Antibody Fv variants against ribosomal protein uS11

The target was small ribosomal subunit protein uS11 from Listeria monocytogenes serovar 1/2a: MARKTNTRKRRVKKNIESGIAHIRSTFNNTIVMITDTHGNALAWSSAGSLGFKGSRKSTPFAAQMAAESAAKSAQEHGLKTLEVTVKGPGSGREAAIRALQAAGLEVTAIKDVTPVPHNGCRPPKRRRV

The starting Fv, numbered sequentially along each chain, was: VH: QVQLVQSGAEVKKPGASVKVSCKASGYSFLYFHIHWVRQAPGQGLEWMGRILPKVGFTKYAPRLQDRVTMTRDTSTSTVYMELSSLRSEDTAVYYCARLEPVSLDYWGQGTTVTVSS VL: DVVMTQSPLSLPVTLGQPASISCKSSQSIVSEDGWAYLNWFQQRPGQSPRRLIYWNSNRLSGVPDRFSGSGSGTDFTLKISRVEAEDVGVYYCMQSSDDPYTFGQGTRLEIK

A model of the two together, with the target as the first chain:
């Protein structure tokens, strides 16, 4: 009798081996979204969606769990490597990045895109205005 | 291959309890919620709640929260839904499902629970 | 609880013709990031439900491109551009913005 599980594995035609992790870290939550290189979502998780409440949503542990969940979901698409884009000041962003690496994803770059409030007229890339 | 396999049909009397199992395989069980959704005969879908297996966090629909309990056994990759104080209106097909926000969902085959006197 | 209201509840359609199903929420289900937490499910006769659309307009893998979702705020639509025989079943919208998750009443699609 043929095994159905082998047929499903052979039919996976679109492996998304490279992607972008978008981490938004606030004082109240950590959100992890993983996309392909074209911006199409592959996985999404947050401390809130996992069931953490109140101040526990801003802990490194909650961020770790959000990143683990998103990583496992993205790995079902064949994801192996990531660039990471981080936004926001929360302590969860470092824990989320470490959790992506611990899940076995290769982080090839980390870009901090946090807006510079109050001084935002001169981003680092612009020498002259 | 992701599978969710549920326990068999149950016939119960009013006032009893029922416990339905949902055994997961083919994915990292701990990291994804299992949701329970039920459907009374000829009716629509009703969300009952969810559990995150790694830590056992649960969220229940307020209509059911006094009667429903969701648990898991991480050694067998199994989630349980127990509904107590059964009434005739609890007659339904009960589904477990892995419902991720932006990914494929997977549904169990359903478990028919009949509550009759 | 967020109430999801579908119309029509019964939708007879000729094969090959388009179909359109409306879903309205009792409050906005759009997050501050701009994503509408609106899902569409299909339940074929005798089967478990399956999701077709997440976040208003995104098809899940393996869902034919004849299915599309659109809408904003509180008003959402599922369209099938050319109904096929395999599309017979009941369609549900569901919001996942607030707990508890809530479904619409369902729309039964039938072939005339």
């Amino acid at each position: 009798m043929a095994r159905k599980t082998n047929t499903r594995k052979r039919r996976v035609k679109k492996n998304i081996e490279s992607g972008i992790a978008h981490i938004r870290s606030t004082f109240n939550n950590t959100i992890v979204m993983i996309t392909d290189t074209h911006g199409n979502a592959l996985a999404w998780s947050s401390a809130g969606s996992l069931g953490f409440k109140g101040s526990r949503k801003s802990t490194p542990f909650a961020a770790q769990m959000a990143a683990e969940s998103a990583a496992k979901s993205a790995q079902e698409h064949g994801l192996k490597t990531l660039e990471v884009t981080v936004k926001g000041p929360g302590s969860g962003r470092e824990a989320a990045i470490r959790a992506l690496q611990a899940a076995g994803l290769e982080v090839t770059a980390i870009k901090d895109v946090t807006p510079v409030p109050h001084n935002g007229c001169r981003p680092p890339k612009r020498r002259r205005v | 291959q992701v599978q969710l396999v549920q326990s068999g049909a149950e016939v119960k009397k009013p006032g009893a309890s029922v416990k339905v199992s949902c055994k997961a395989s083919g994915y990292s069980f701990l990291y994804f919620h299992i949701h329970w959704v039920r459907q009374a005969p000829g009716q629509g879908l009703e969300w009952m709640g969810r559990i995150l297996p790694k830590v056992g966090f649960t969220k229940y629909a307020p209509r059911l929260q006094d009667r429903v309990t969701m648990t898991r056994d991480t050694s067998t990759s199994t989630v349980y839904m127990e509904l107590s104080s059964l009434r005739s209106e609890d007659t339904a097909v009960y589904y477990c499902a892995r419902l991720e926000p932006v990914s494929l969902d997977y549904w169990g085959q359903g478990t028919t629970v009949t509550v009759s006197s | 609880d967020v109430v999801m209201t579908q119309s029509p509840l019964s939708l007879p359609v000729t094969l090959g013709q388009p179909a359109s199903i409306s879903c309205k929420s009792s409050q906005s289900i759009v997050s501050e990031d701009g994503w509408a937490y609106l899902n569409w499910f299909q339940q074929r006769p005798g089967q478990s439900p399956r999701r077709l659309i997440y976040w208003n307009s995104n098809r899940l893998s393996g869902v034919p491109d004849r299915f599309s979702g659109s809408g904003s705020g509180t008003d959402f639509t599922l369209k099938i551009s050319r109904v096929e025989a395999e599309d017979v079943g009941v369609y549900y919208c569901m919001q996942s913005s607030d707990d508890p998750y809530t479904f619409g009443q369902g729309t039964r699609l039938e072939i005339k």

All structures and binding effects described here were predicted by a model, and none is an experimental finding.

Step 1. Heavy p.Phe32His was paired with light p.Ser97Asp. The CDR-H1 phenylalanine had rested on target helix residues Lys72 and Ser73, while the CDR-L3 serine had no lasting contact. The pair probably made no difference to binding, and the start remained the incumbent. Histidine kept both contacts and added a hydrogen bond to target Ser73, and aspartate formed a salt bridge with target Arg127. These polar gains may only have repaid the cost of shedding water.

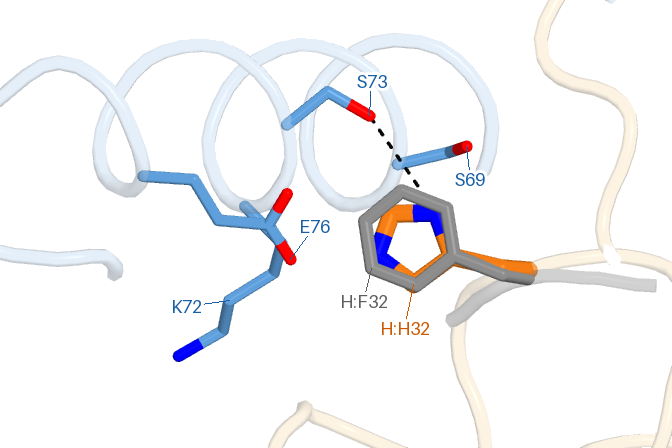
Heavy p.Phe32His is shown with the old side chain gray, the new one orange and target Ser69, Lys72, Ser73 and Glu76 blue. In every panel, a dashed line is a polar contact in that particular model; the text follows the consensus of the predictions, so the two can differ.

Step 2. Heavy p.Val102Leu and p.Ser103His enlarged two CDR-H3 residues. Valine had lain against target Ala41, Ala43 and Trp44, and serine had hydrogen-bonded to target Ser73. Put simply, the binder was predicted to stick much as before, and neither swap was kept. In a shifted pose, leucine reached target Leu42 and Arg127, and histidine bonded to target Ser73 and His77. Heavy positions 101 and 102 both left target Trp44, which perhaps cancelled the gains.

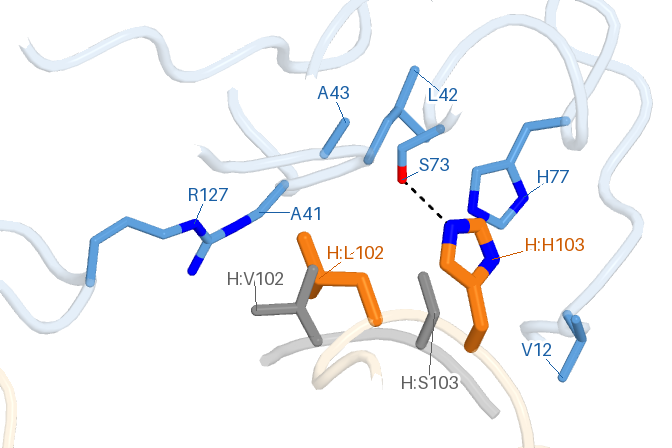
Heavy p.Val102Leu and p.Ser103His appear near target Ala41, Leu42, Ala43, Ser73 and His77, with the old binder laid onto the new pose.

Step 3. Heavy p.Phe57Leu replaced a CDR-H2 ring that had covered target loop residues Gly51 and Phe52. With this swap introduced, the computed verdict for binding was slight improvement, and the variant became the incumbent. Leucine held the same contacts, and heavy Arg50 gained a hydrogen bond to the backbone of target Ser49. The smaller hydrophobic side chain may have let the loop settle more closely.

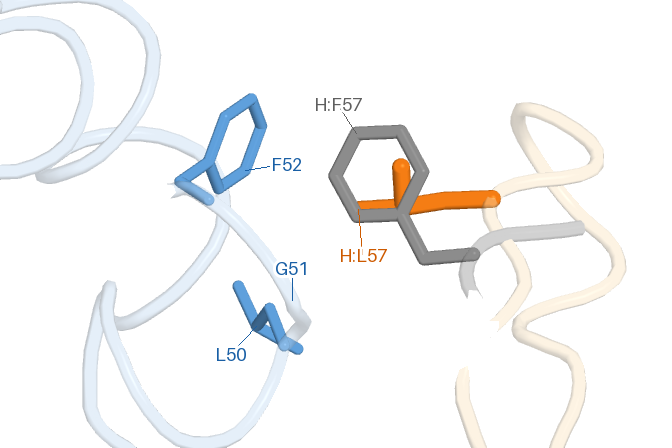
Heavy p.Phe57Leu is shown beside target Leu50, Gly51 and Phe52.

Step 4. Heavy p.Tyr27Lys accompanied heavy p.Phe32His in CDR-H1. Tyrosine had grazed target Glu76, while phenylalanine had spanned target Lys72, Ser73 and Glu76. Against the incumbent, the variant lost on predicted affinity and was dropped. The pose moved, histidine exchanged target Glu76 for Ser69, and heavy Arg50 lost its backbone partner. Lysine only brushed target Glu76 despite their opposite charges. Poorer seating on the helix was a possible cause, though neither swap was isolated.

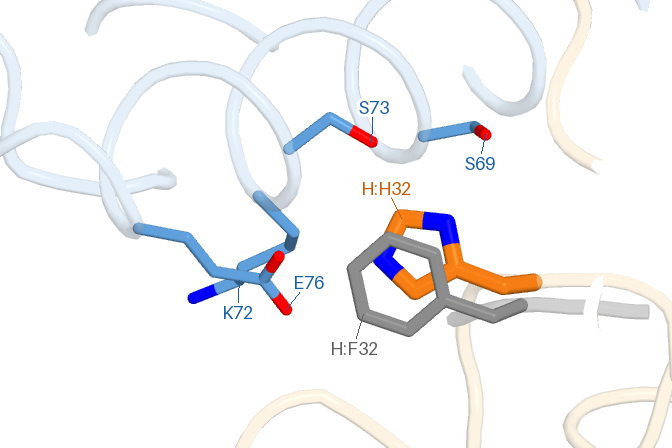
Heavy p.Phe32His is drawn with target Ser69, Lys72, Ser73 and Glu76.

Step 5. Heavy p.Tyr106Asn came with light p.Asp33Tyr. The CDR-H3 tyrosine had no stable contact, and the CDR-L1 aspartate had lightly touched target Arg24 and Ile31. The swaps probably left binding unchanged and were not retained. Light Tyr33 lay against target Arg24 and hydrogen-bonded to it, so a polar ring may have been a fair exchange for a negative charge beside arginine.

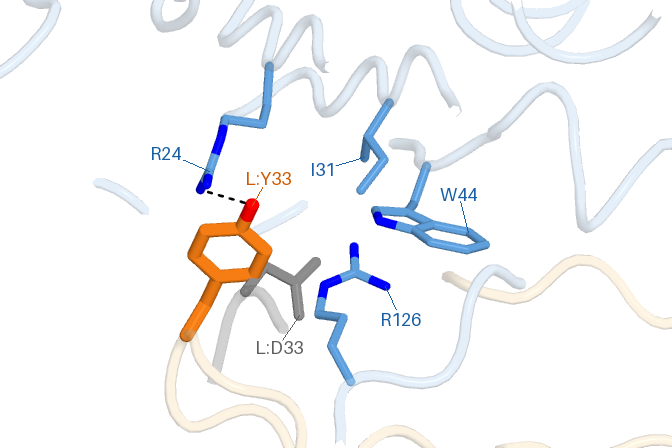
Light p.Asp33Tyr is shown with target Arg24, Ile31, Trp44 and Arg126.

Step 6. Light p.Ser61Gln lengthened a CDR-L2 residue that had skimmed target Val12. In short, the modelled binder held about as tightly as before, and the incumbent stayed. Glutamine made the same faint contact, suggesting that this peripheral position had little preference between the two polar side chains.

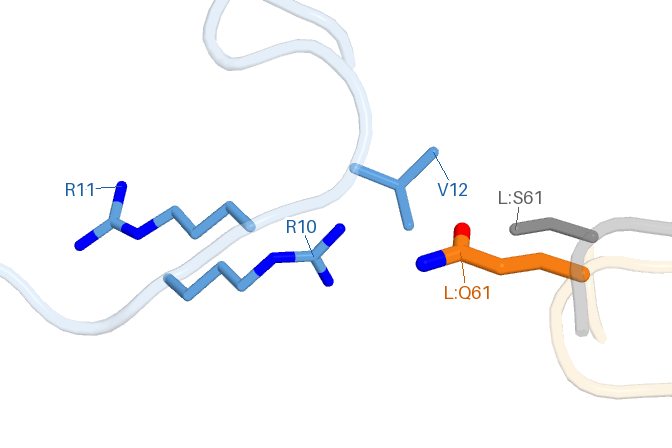
Light p.Ser61Gln appears near target Arg10, Arg11 and Val12.

Step 7. Light p.Ser97Phe and p.Asp98Leu replaced two polar CDR-L3 residues, each in glancing contact with target Val129. Once they were introduced, the predicted verdict for binding was impairment, and both were discarded. Neither new side chain found a steady partner. Hydrophobic groups generally pay off when buried, and these may have stayed exposed or disturbed the loop.

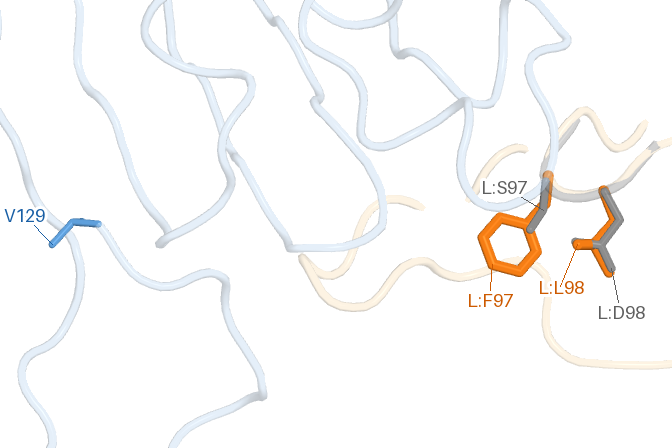
Light p.Ser97Phe and p.Asp98Leu are drawn with target Val129.

Step 8. Heavy p.Phe32Thr was combined with heavy p.Arg98Lys. Phenylalanine had lain across target Lys72, Ser73 and Glu76, and the CDR-H3 arginine had formed a salt bridge with that glutamate. The variant lost to the incumbent on computed affinity and was set aside. Lysine preserved the bridge, but threonine made no lasting contact, and in the altered pose heavy Lys54 lost its bridge to target Glu68. Removal of the ring was the likelier cause, although the lysine could have contributed.

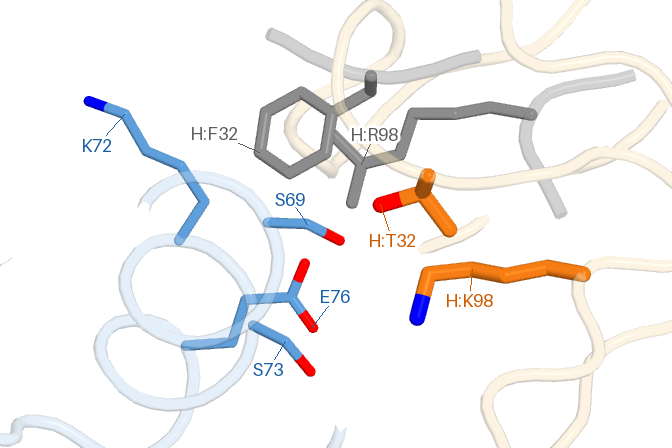
Heavy p.Phe32Thr and p.Arg98Lys are shown with target Ser69, Lys72, Ser73 and Glu76.

Step 9. Heavy p.His33Asn was made alongside light p.Trp55Leu. The CDR-H1 histidine had pressed against target Leu50, and the CDR-L2 tryptophan against target strand residues Met33 and Trp44. The pair probably impaired binding severely and was rejected. No reliable pose emerged, so new contacts could not be assigned. Losing aromatic support at two separate patches may have unseated the Fv, but each swap's share was unknown.

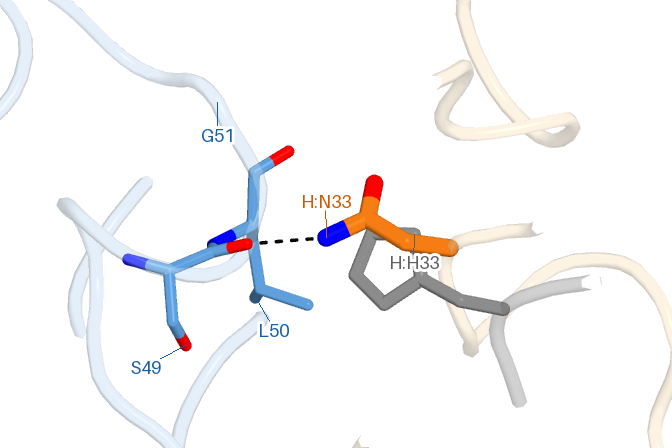
Heavy p.His33Asn is drawn with target Ser49, Leu50 and Gly51.

Step 10. Heavy p.Leu104Asn joined light p.Tyr37Thr. The CDR-H3 leucine had no persistent contact, and the CDR-L1 tyrosine had just reached target Trp44. Put simply, the swaps were predicted to make the binder stick more tightly, and both passed into the incumbent. Neither new residue engaged the target steadily, but the pose shifted and heavy Ser103 hydrogen-bonded to the backbone of target Leu42. The benefit seemed indirect, perhaps because reduced bulk let the loops rearrange, and could not be assigned to either swap.

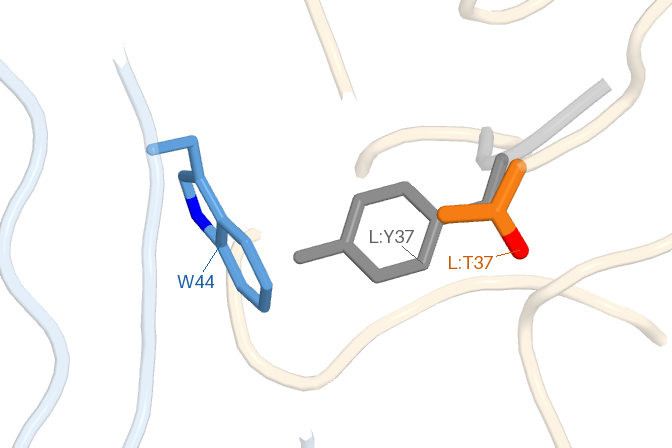
Light p.Tyr37Thr is shown beside target Trp44.

Step 11. Light p.Val30Asp and p.Ser31Ala altered CDR-L1, where valine had grazed target Val129 and serine had no regular partner. With both in place, the expected verdict for binding was no change, and the incumbent stood. Neither replacement held a contact. As the pose moved, light Asp33 gained a salt bridge to target Arg24 while heavy Ser103 lost its bond to target Leu42, plausibly an even trade.

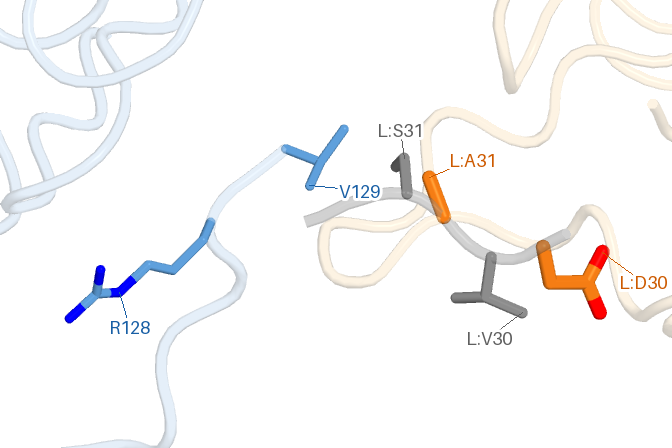
Light p.Val30Asp and p.Ser31Ala appear with target Arg128 and Val129.

Step 12. Light p.Glu32Leu replaced a CDR-L1 glutamate that had touched and hydrogen-bonded to target Asn29, with its backbone bonded to target Arg24. Against the incumbent, this variant lost on modelled affinity and was not carried forward. Leucine gave up those bonds and settled among target Arg24, Ile31, Met33 and Trp44. Drawing a hydrophobic side chain into that patch may have strained the loop more than the added packing repaid.

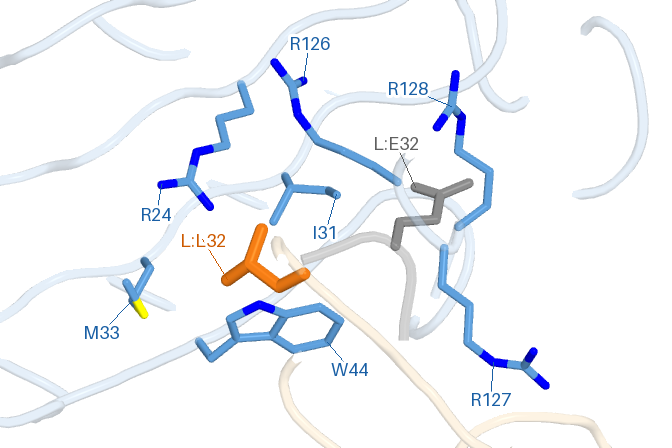
Light p.Glu32Leu is shown among target Arg24, Ile31, Met33 and Trp44.

Step 13. Light p.Ser31Ala was paired with light p.Glu32Gly. Serine had lacked a steady contact, whereas glutamate had engaged target Arg24 and Asn29. The swaps probably made no difference to binding and were not adopted. The pose changed, and neither small residue held on to the target. The glutamate's bonds thus appeared dispensable here, suggesting that leucine's presence had caused the penalty in step 12.

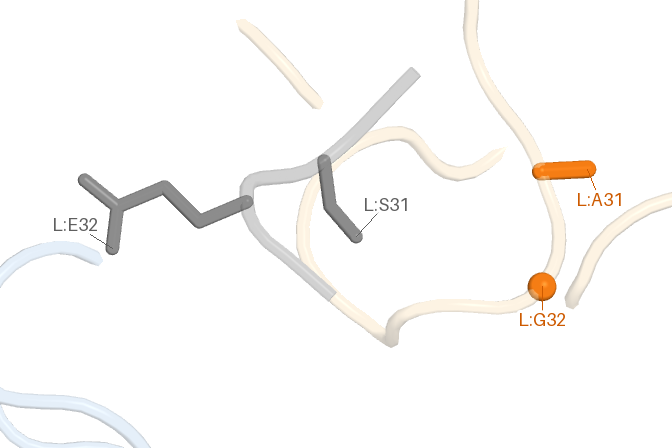
Light p.Ser31Ala and p.Glu32Gly are shown with the old binder laid onto the new pose and no target residue near enough to draw.

Step 14. Light p.Ile29Val and p.Ser31Lys changed the same loop. Isoleucine had brushed target Val129, and serine had no fixed partner. Simply stated, the binder was expected to stick just as before, so the incumbent remained. In a shifted pose, valine withdrew and lysine lay against target Val129 instead. Handing this contact to a neighbour apparently gained little.

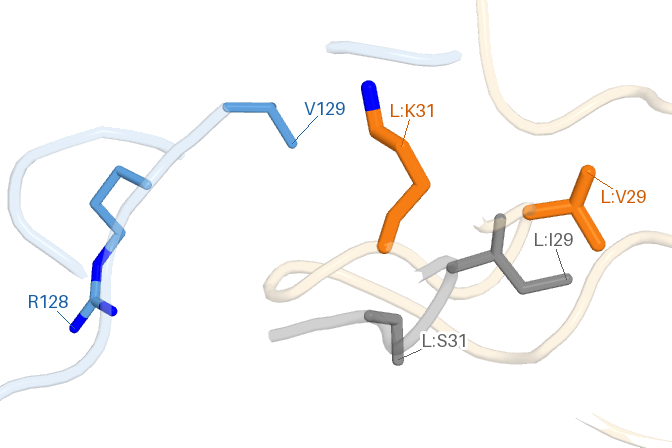
Light p.Ile29Val and p.Ser31Lys are drawn near target Arg128 and Val129.

Step 15. Heavy p.Leu52Phe came with light p.Trp35Phe. The CDR-H2 leucine had made marginal contact with target Leu50 and Met65, as had the CDR-L1 tryptophan with target Met33. With these swaps introduced, the predicted verdict for binding was improvement, and the variant became the incumbent. The pose adjusted, seating heavy Phe52 against target Leu50 and Ser69 and light Phe35 against target Met33. Heavy Val55 also reached target Phe61. One side chain grew and the other shrank, suggesting a better match of shape, though their contributions were not separated.

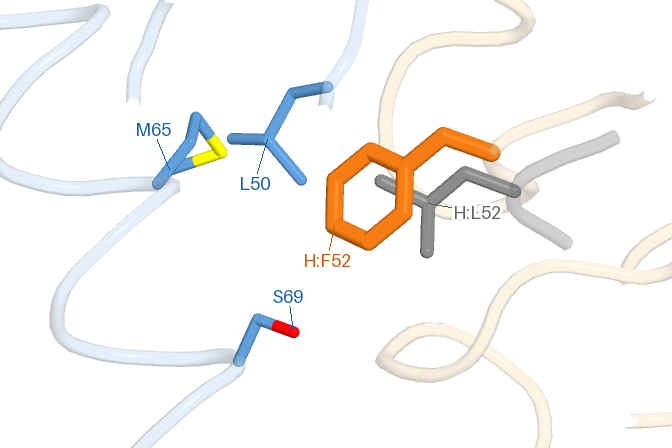
Heavy p.Leu52Phe is shown with target Leu50, Met65 and Ser69.

This incumbent was the best design overall and was predicted to bind far better than the start. It carried heavy p.Leu52Phe, p.Phe57Leu and p.Leu104Asn with light p.Trp35Phe and p.Tyr37Thr: VH: QVQLVQSGAEVKKPGASVKVSCKASGYSFLYFHIHWVRQAPGQGLEWMGRIFPKVGLTKYAPRLQDRVTMTRDTSTSTVYMELSSLRSEDTAVYYCARLEPVSNDYWGQGTTVTVSS VL: DVVMTQSPLSLPVTLGQPASISCKSSQSIVSEDGFATLNWFQQRPGQSPRRLIYWNSNRLSGVPDRFSGSGSGTDFTLKISRVEAEDVGVYYCMQSSDDPYTFGQGTRLEIK

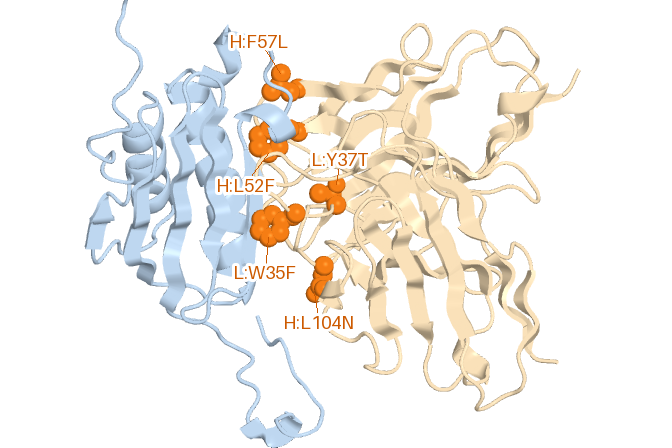
The final complex is shown with the target pale blue, the binder pale orange and side chains that differ from the start as orange spheres.

The predictions favored well-fitted rings and hydrophobic side chains on several target patches. Heavy Tyr31 and Phe32 lay along the helix bearing target Lys72, flanked by salt bridges from heavy Lys54 and Arg98 to target Glu68 and Glu76, respectively. Heavy His33 and Phe52 covered target Leu50, and leucine at heavy 57 suited the adjoining loop slightly better than phenylalanine. Heavy Pro101 and Val102, with light Phe35 and Trp55, covered the surface around target Met33 and Trp44. Smaller polar residues at heavy 104 and light 37 were favored as a pair.

The predictions disfavored variants that removed the ring at heavy 32, or those at heavy 33 and light 55 together, as well as lysine at heavy 27 combined with histidine at heavy 32. They also argued against leucine at light 32 and a hydrophobic pair at light 97 and 98. Extra contacts at the rim generally brought no computed gain in affinity.